# Nanobody substitutions at the interface with a TIGR04076 family protein

The target is a TIGR04076 family protein from an unclassified Desulfovibrio.

Target sequence: MDKKGCSGAPKRHPLKMTVVKLTRAEEMFPELPEGCIENFEHVCPRFKLGQTFHIDENGNCREDFPCAWAWNDNYAVITTMQAGGHFCQKRAGVQYTCCTDGLRPVVFKVEWFDDTDLPATEAKEGK

Starting nanobody, numbered sequentially along the chain: EVQLVESGGGTVQPGGSLRLSCEVSGTIFRIYTAGWDRQAPGKQRELVATISSSGYANYADSVKGRFAISRDKDKNTVYLEMNNLKPEDTAVYYCDVVASYRPGSDGRRSWGQGTQVTVSS

A model of the two together, with the target as the first chain:
């Protein structure tokens, strides 16, 4: 029963990860909390709104990602969606997630990126 | 510590082409991404194109197929080839990079001063 090879293995989805919101610290707090440095930037300096990252079918993207923390925060969502999993919040193939910066979090949209890179085995019938 | 200087802007007729250059100088250990934004009068700044260190390029829908971003790592220069230009492309174009200057540190974004592109008939 378990001796079959990997033929017919579940499809791995490449992903598109888009910055859909850069929060400002003023959105979280009317004044910065105790302990913030004086030259703290009120918007994340590593991402910009609309920036997109491509995660290929092998999971490669980490070297392009400018923040190790945000990558680690989102890794469970990334790996789940690559394997074809999805969450109850949205339709299959879409998830919103964020980094764990408590002062000015960055919000990402993670999607299956299937229109240009999917295998042709489910190519459209001529309808 | 990183400085960006854009050049190559100007005035062209619709359908014309321009090539923008962005020279990056300063102490750099790694560039994670480079890109171009633009801002038209009275409009918000918008992303035009990005290119990753691995060479993956991404474009705003309004410029796909017409614009191409590239890098020359030896010269630390980022380019934007703009073809089939339209009046809607009129804007100040800003280069940016996200870079670090020591191993193991996350990147930080720096912006250039901008170069004007005008497309008029």
């Amino acid at each position: 029963m378990d001796k079959k090879g990997c033929s017919g293995a579940p499809k791995r989805h490449p992903l598109k990860m888009t910055v859909v919101k850069l929060t400002r610290a003023e959105e979280m707090f009317p004044e910065l909390p105790e302990g913030c440095i004086e030259n703290f930037e009120h918007v994340c300096p590593r991402f910009k709104l609309g920036q997109t990252f491509h995660i290929d079918e092998n999971g490669n993207c980490r070297e392009d990602f400018p923040c190790a923390w945000a990558w680690n925060d989102n890794y469970a969502v990334i790996t789940t969606m690559q394997a074809g999993g999805h969450f109850c919040q949205k339709r299959a193939g879409v998830q919103y997630t964020c980094c764990t910066d408590g002062l000015r979090p960055v919000v990402f949209k993670v999607e299956w990126f299937d229109d240009t890179d999917l295998p042709a085995t489910e190519a459209k019938e001529g309808k | 510590e990183v400085q960006l200087v854009e050049s190559g802007g100007g005035t062209v007729q619709p359908g014309g082409s321009l090539r923008l250059s962005c020279e990056v100088s300063g102490t750099i250990f790694r560039i994670y991404t480079a890109g171009w934004d633009r801002q038209a009068p009275g409009k918000q700044r918008e992303l035009v194109a990005t290119i990753s260190s691995s060479g993956y390029a991404n474009y705003a829908d309004s410029v796909k197929g017409r614009f191409a971003i590239s890098r020359d790592k030896d010269k630390n220069t980022v380019y934007l080839e703009m073809n089939n230009l339209k009046p809607e492309d009129t804007a100040v174009y800003y280069c940016d990079v996200v870079a670090s200057y020591r191993p193991g540190s996350d990147g930080r974004r720096s912006w250039g001063q901008g170069t004007q592109v005008t497309v008029s008939s």

All structures and binding effects described here come from computation rather than measurement.

## Contacts around target D64, K48 and Q51

S52T (CDR2) with D96N (CDR3) is predicted to be strongly deleterious relative to the starting design, which remains the reference. Binder S52 hydrogen-bonds to target D64, and binder D96 forms a salt bridge with target K48. The variant cannot be docked reliably; the added methyl group, the lost charge or both may be responsible.

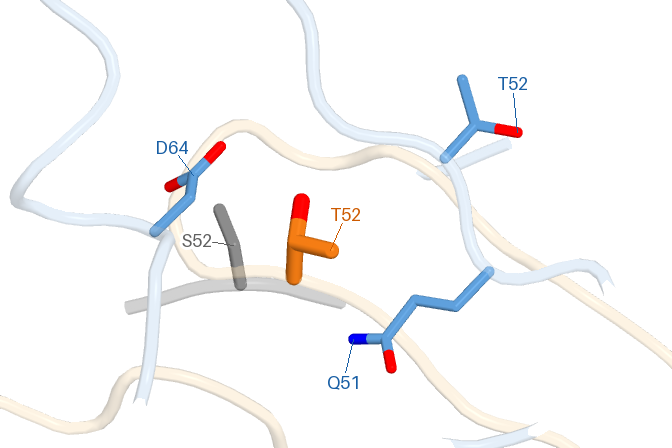
Close-up of S52T with target Q51, T52 and D64, showing the old side chain in gray, the new one in orange and target residues in blue. Only one of the repeated predictions is pictured each time, with dashes for its possible hydrogen bonds; some don't hold up in repeat predictions, and the text doesn't count them.

T33N (CDR1) with D96W underperforms in silico. Binder T33 only grazes target Q51 and D64, whereas tryptophan removes the charge that pairs with target K48. That loss is a plausible cause, although no dependable model of the complex emerges.

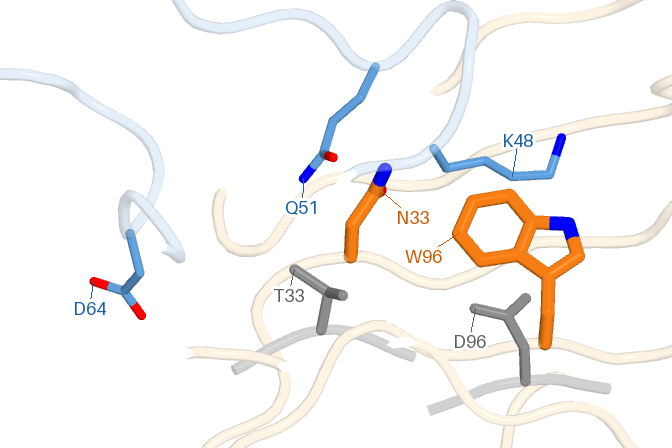
T33N and D96W with target K48, Q51 and D64.

For S53R with S54R, both in CDR2, the predicted effect is positive. Both serines hydrogen-bond to target D64, and both arginines retain backbone bonds to it. Binder R53 also lies against target E63, while R54 forms salt bridges with target D56 and D64 and hydrogen-bonds to the backbone of target H54 and N60. Long cationic side chains appear to suit this acidic patch, and the variant becomes the reference.

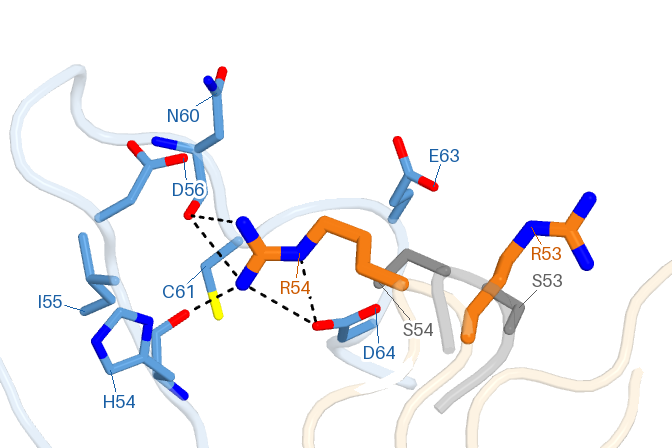
S53R and S54R with target H54, D56, N60, E63, D64 and neighbours.

T33Q with N58D (CDR2) outperforms the reference in silico and is carried forward. Glutamine keeps threonine's hydrogen bond to target Q51 and extends to target F53 and the backbone of target T52. Aspartate preserves asparagine's contact with target T52 and adds a hydrogen bond to target H54. Either may contribute by engaging this strand more fully.

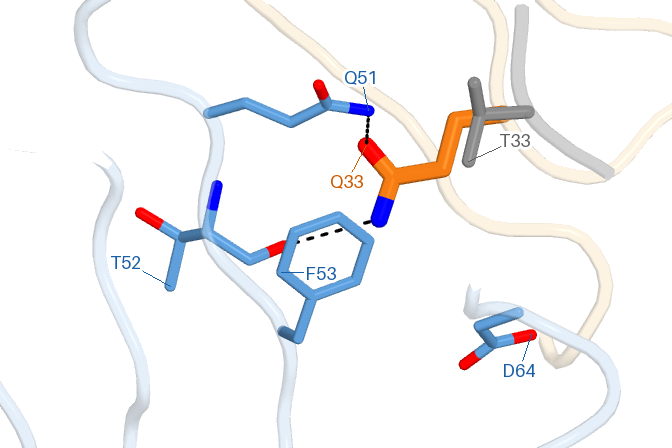
T33Q with target Q51, T52, F53 and D64.

## CDR3 and the neighbouring binder loops

Combining G55D (CDR2) with G107L (CDR3) has a large negative predicted effect. Binder G55 lightly brushes target P119 to T121, while G107 makes backbone hydrogen bonds with target R46 and P66. Such a close approach may leave no room for a side chain, but the variant's binding mode is unresolved.

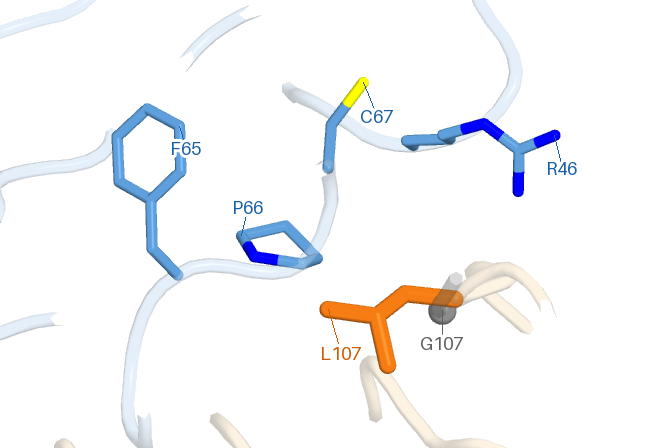
G107L, laid onto the earlier design's pose, with target R46, F65, P66 and C67.

R30S (CDR1) with R54Q underperforms by a wide margin in silico. Serine gives up only a marginal contact with target E63. Glutamine still hydrogen-bonds to target D64 but loses arginine's two salt bridges and its bonds to the target backbone, suggesting that charge and reach matter at binder position 54. A salt bridge between binder D106 and target R62 also disappears.

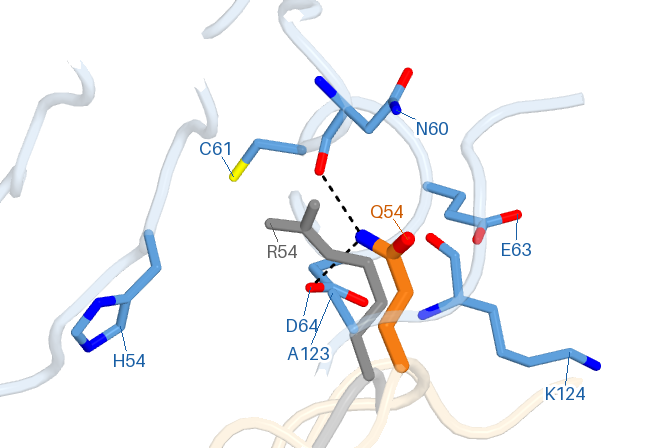
R54Q with target H54, N60, C61, E63, D64 and nearby residues.

The CDR3 pair D106L and R109Q is predicted to be highly deleterious. Leucine still touches target R46 and C67 but loses aspartate's contact with target P66, salt bridge with R62 and hydrogen bond to the A68 backbone. Glutamine lacks arginine's hydrogen bonds to target Q51 and the R46 backbone. These polar contacts apparently outweigh any relief from removing a positive charge beside target K48.

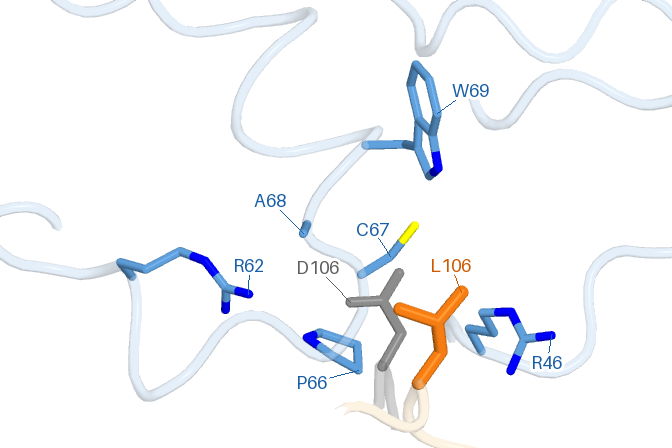
D106L with target R46, R62, P66, C67, A68 and W69.

With D96W and R109W, the predicted effect is strongly negative. Both tryptophans rest against target K48, but the salt bridge from binder D96 and the R109 hydrogen bonds to target R46 and Q51 are gone, as is the bridge from binder D106 to target R62. Aromatic bulk seems a poor replacement for these polar interactions.

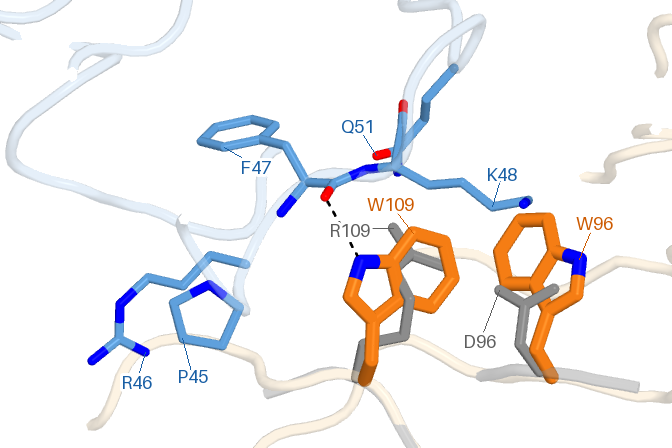
D96W and R109W with target P45, R46, F47, K48 and Q51.

Q33N with G107Y falls far below the reference in silico and yields no trustworthy complex. Asparagine may be too short for glutamine's contacts with target Q51 to F53, and tyrosine may crowd glycine's backbone bonds to target R46 and P66. Their effects cannot be separated.

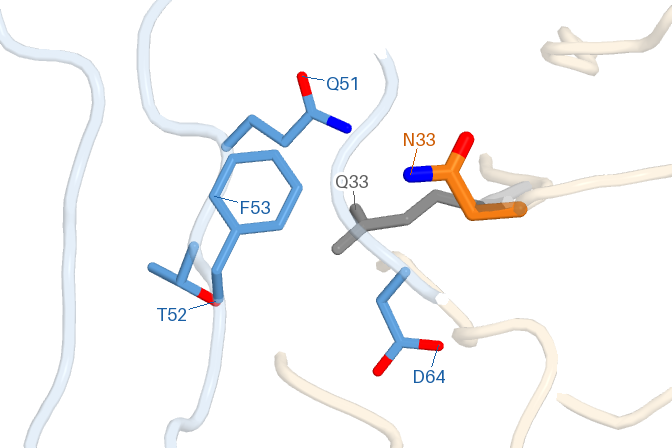
Q33N with target Q51, T52, F53 and D64.

## The target's C-terminal segment and the loops around P45 and P66

Y32F (CDR1) with A57L (CDR2) is predicted to be beneficial and becomes the reference. Phenylalanine retains tyrosine's packing against target D64, F65 and P66, though not E63. Alanine has no persistent target contact, whereas leucine lies along target A120 to E122 and forms a backbone hydrogen bond with A120. This added surface plausibly offsets two lost contacts, binder Q33 with target F53 and binder D106 with target R62, although neither substitution is tested alone.

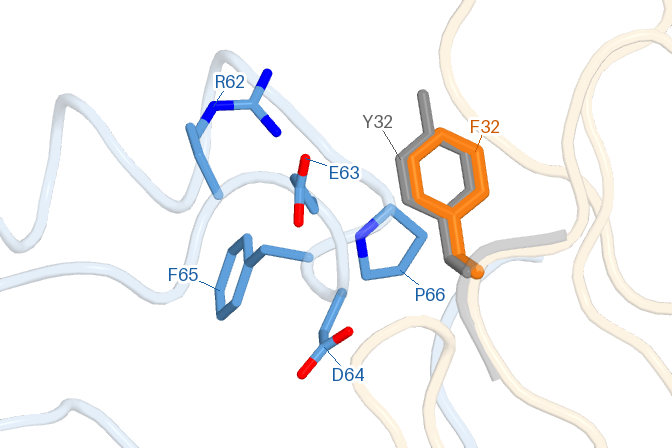
Y32F with target R62, E63, D64, F65 and P66.

R30K with R108Y (CDR3) is predicted to be neutral, leaving the reference unchanged. Lysine sits more firmly against target E63 than arginine does. Tyrosine exchanges a salt bridge with target E41 for a hydrogen bond and packing, and still contacts target P45. The exchange may be roughly even, or the two substitutions may cancel.

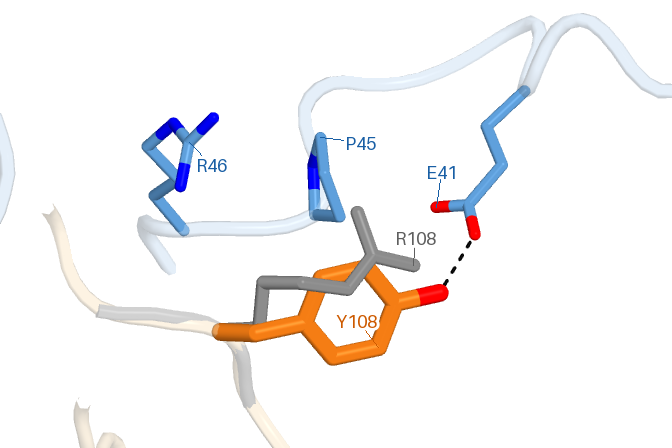
R108Y with target E41, P45 and R46.

L57K with G107W underperforms severely in silico, with no reliable placement on the target. Lysine puts a charge where leucine packs along target A120 to E122, and tryptophan replaces the glycine bonded to target R46 and P66. All three bulky replacements of binder G107 accompany large predicted losses, suggesting a steric limit, though each comes with a second substitution.

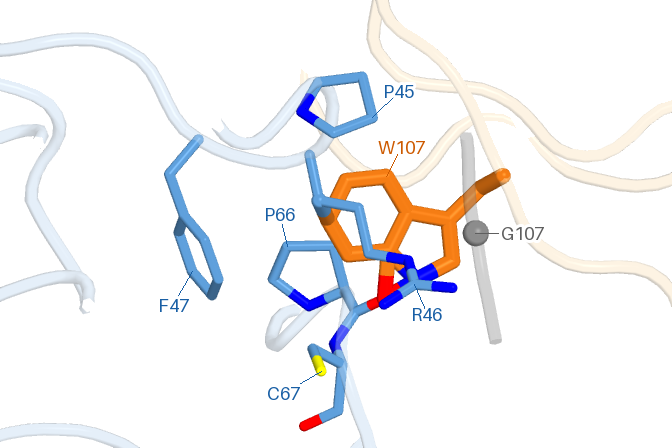
G107W with target P45, R46, F47, P66 and C67.

The predicted effect of V98I (CDR3) with R108Y is negative. Isoleucine extends valine's contact with target P66 to R46 and F47, and tyrosine again hydrogen-bonds to target E41 in place of the salt bridge. Meanwhile, binder R109 loses its hydrogen bonds to target Q51 and the R46 backbone. Since R108Y also occurs in a neutral variant, the larger isoleucine may be unsettling the loop.

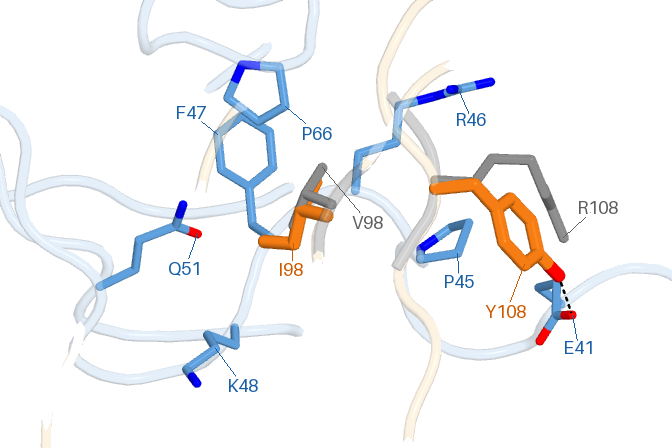
V98I and R108Y with target E41, P45 to K48, Q51 and P66.

G35L (CDR1) with Y56L (CDR2) is predicted to be markedly deleterious. Binder G35 just reaches target K48, and the Y56 ring packs against target H54, P119 and T121. Leucine could crowd the first site or underfill the second, but the modelled complex is too uncertain to tell.

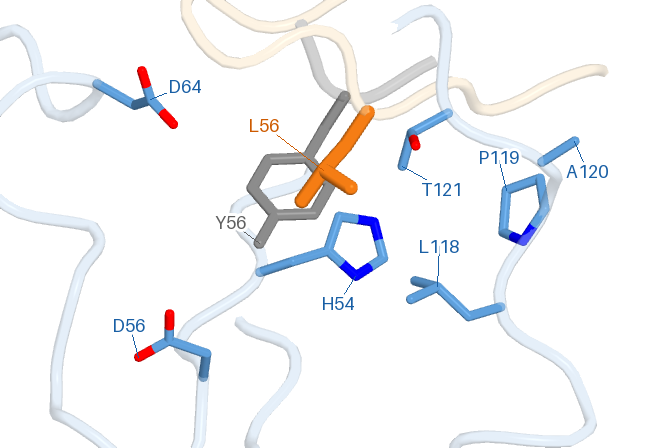
Y56L with target H54, D56, D64 and L118 to T121.

G55V with D106E greatly underperforms in silico. Valine touches target E122 and A123 but forfeits glycine's backbone hydrogen bond with E122. Glutamate keeps the charge and the bond to the target A68 backbone, yet loses contact with target P66, while binder R108 loses contact with target P45. Both positions may depend on precise geometry.

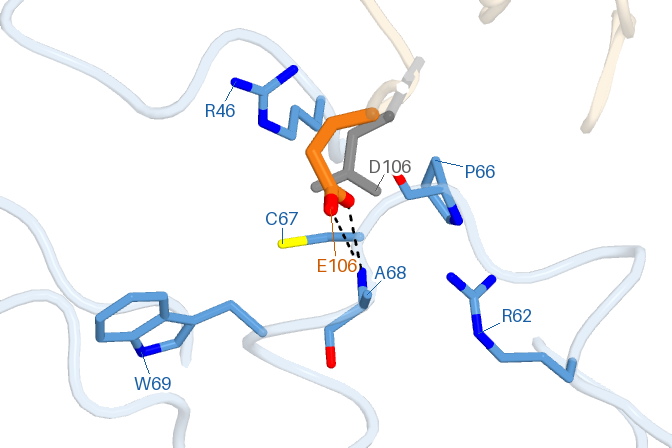
D106E with target R46, R62 and P66 to W69.

## The modelled complex

The best design carries Y32F, T33Q, S53R, S54R, A57L and N58D. It far outperforms the starting nanobody in silico, and its interface is predicted with confidence.

Final sequence: EVQLVESGGGTVQPGGSLRLSCEVSGTIFRIFQAGWDRQAPGKQRELVATISRRGYLDYADSVKGRFAISRDKDKNTVYLEMNNLKPEDTAVYYCDVVASYRPGSDGRRSWGQGTQVTVSS

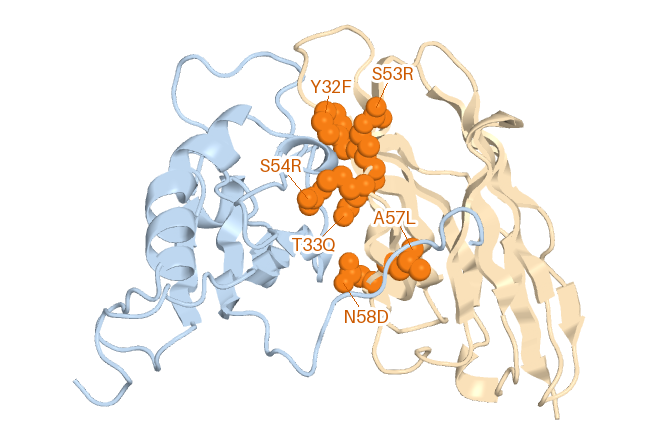
The whole final complex, with the target in pale blue, the binder in pale orange and side chains that differ from the start as orange spheres.

Because substitutions come in pairs, preferences at individual positions are inferences. In CDR2, the predictions favor a small hydrogen-bonding serine at binder position 52 and arginines at 53 and 54 against acidic target E63 and D64. Binder Q33 and D58 supply hydrogen bonds to the target strand spanning Q51 to H54. Aromatic F32 covers target F65 and P66, while binder G55, Y56 and L57 engage target P119 to E122 through backbone bonds and packing.

In CDR3, the predictions favor an acid at binder position 96, which joins framework D37 in pairing with target K48. They also favor compact V98, a short acid at 106, glycine at 107 and arginine at 109 against the target loops around R46 and P66. Binder positions 30 and 108 appear more tolerant. The predictions argue against adding side chains at binder G55 or G107, removing the charge at 54 or 96, and trading the polar contacts of 106 and 109 for hydrophobic bulk.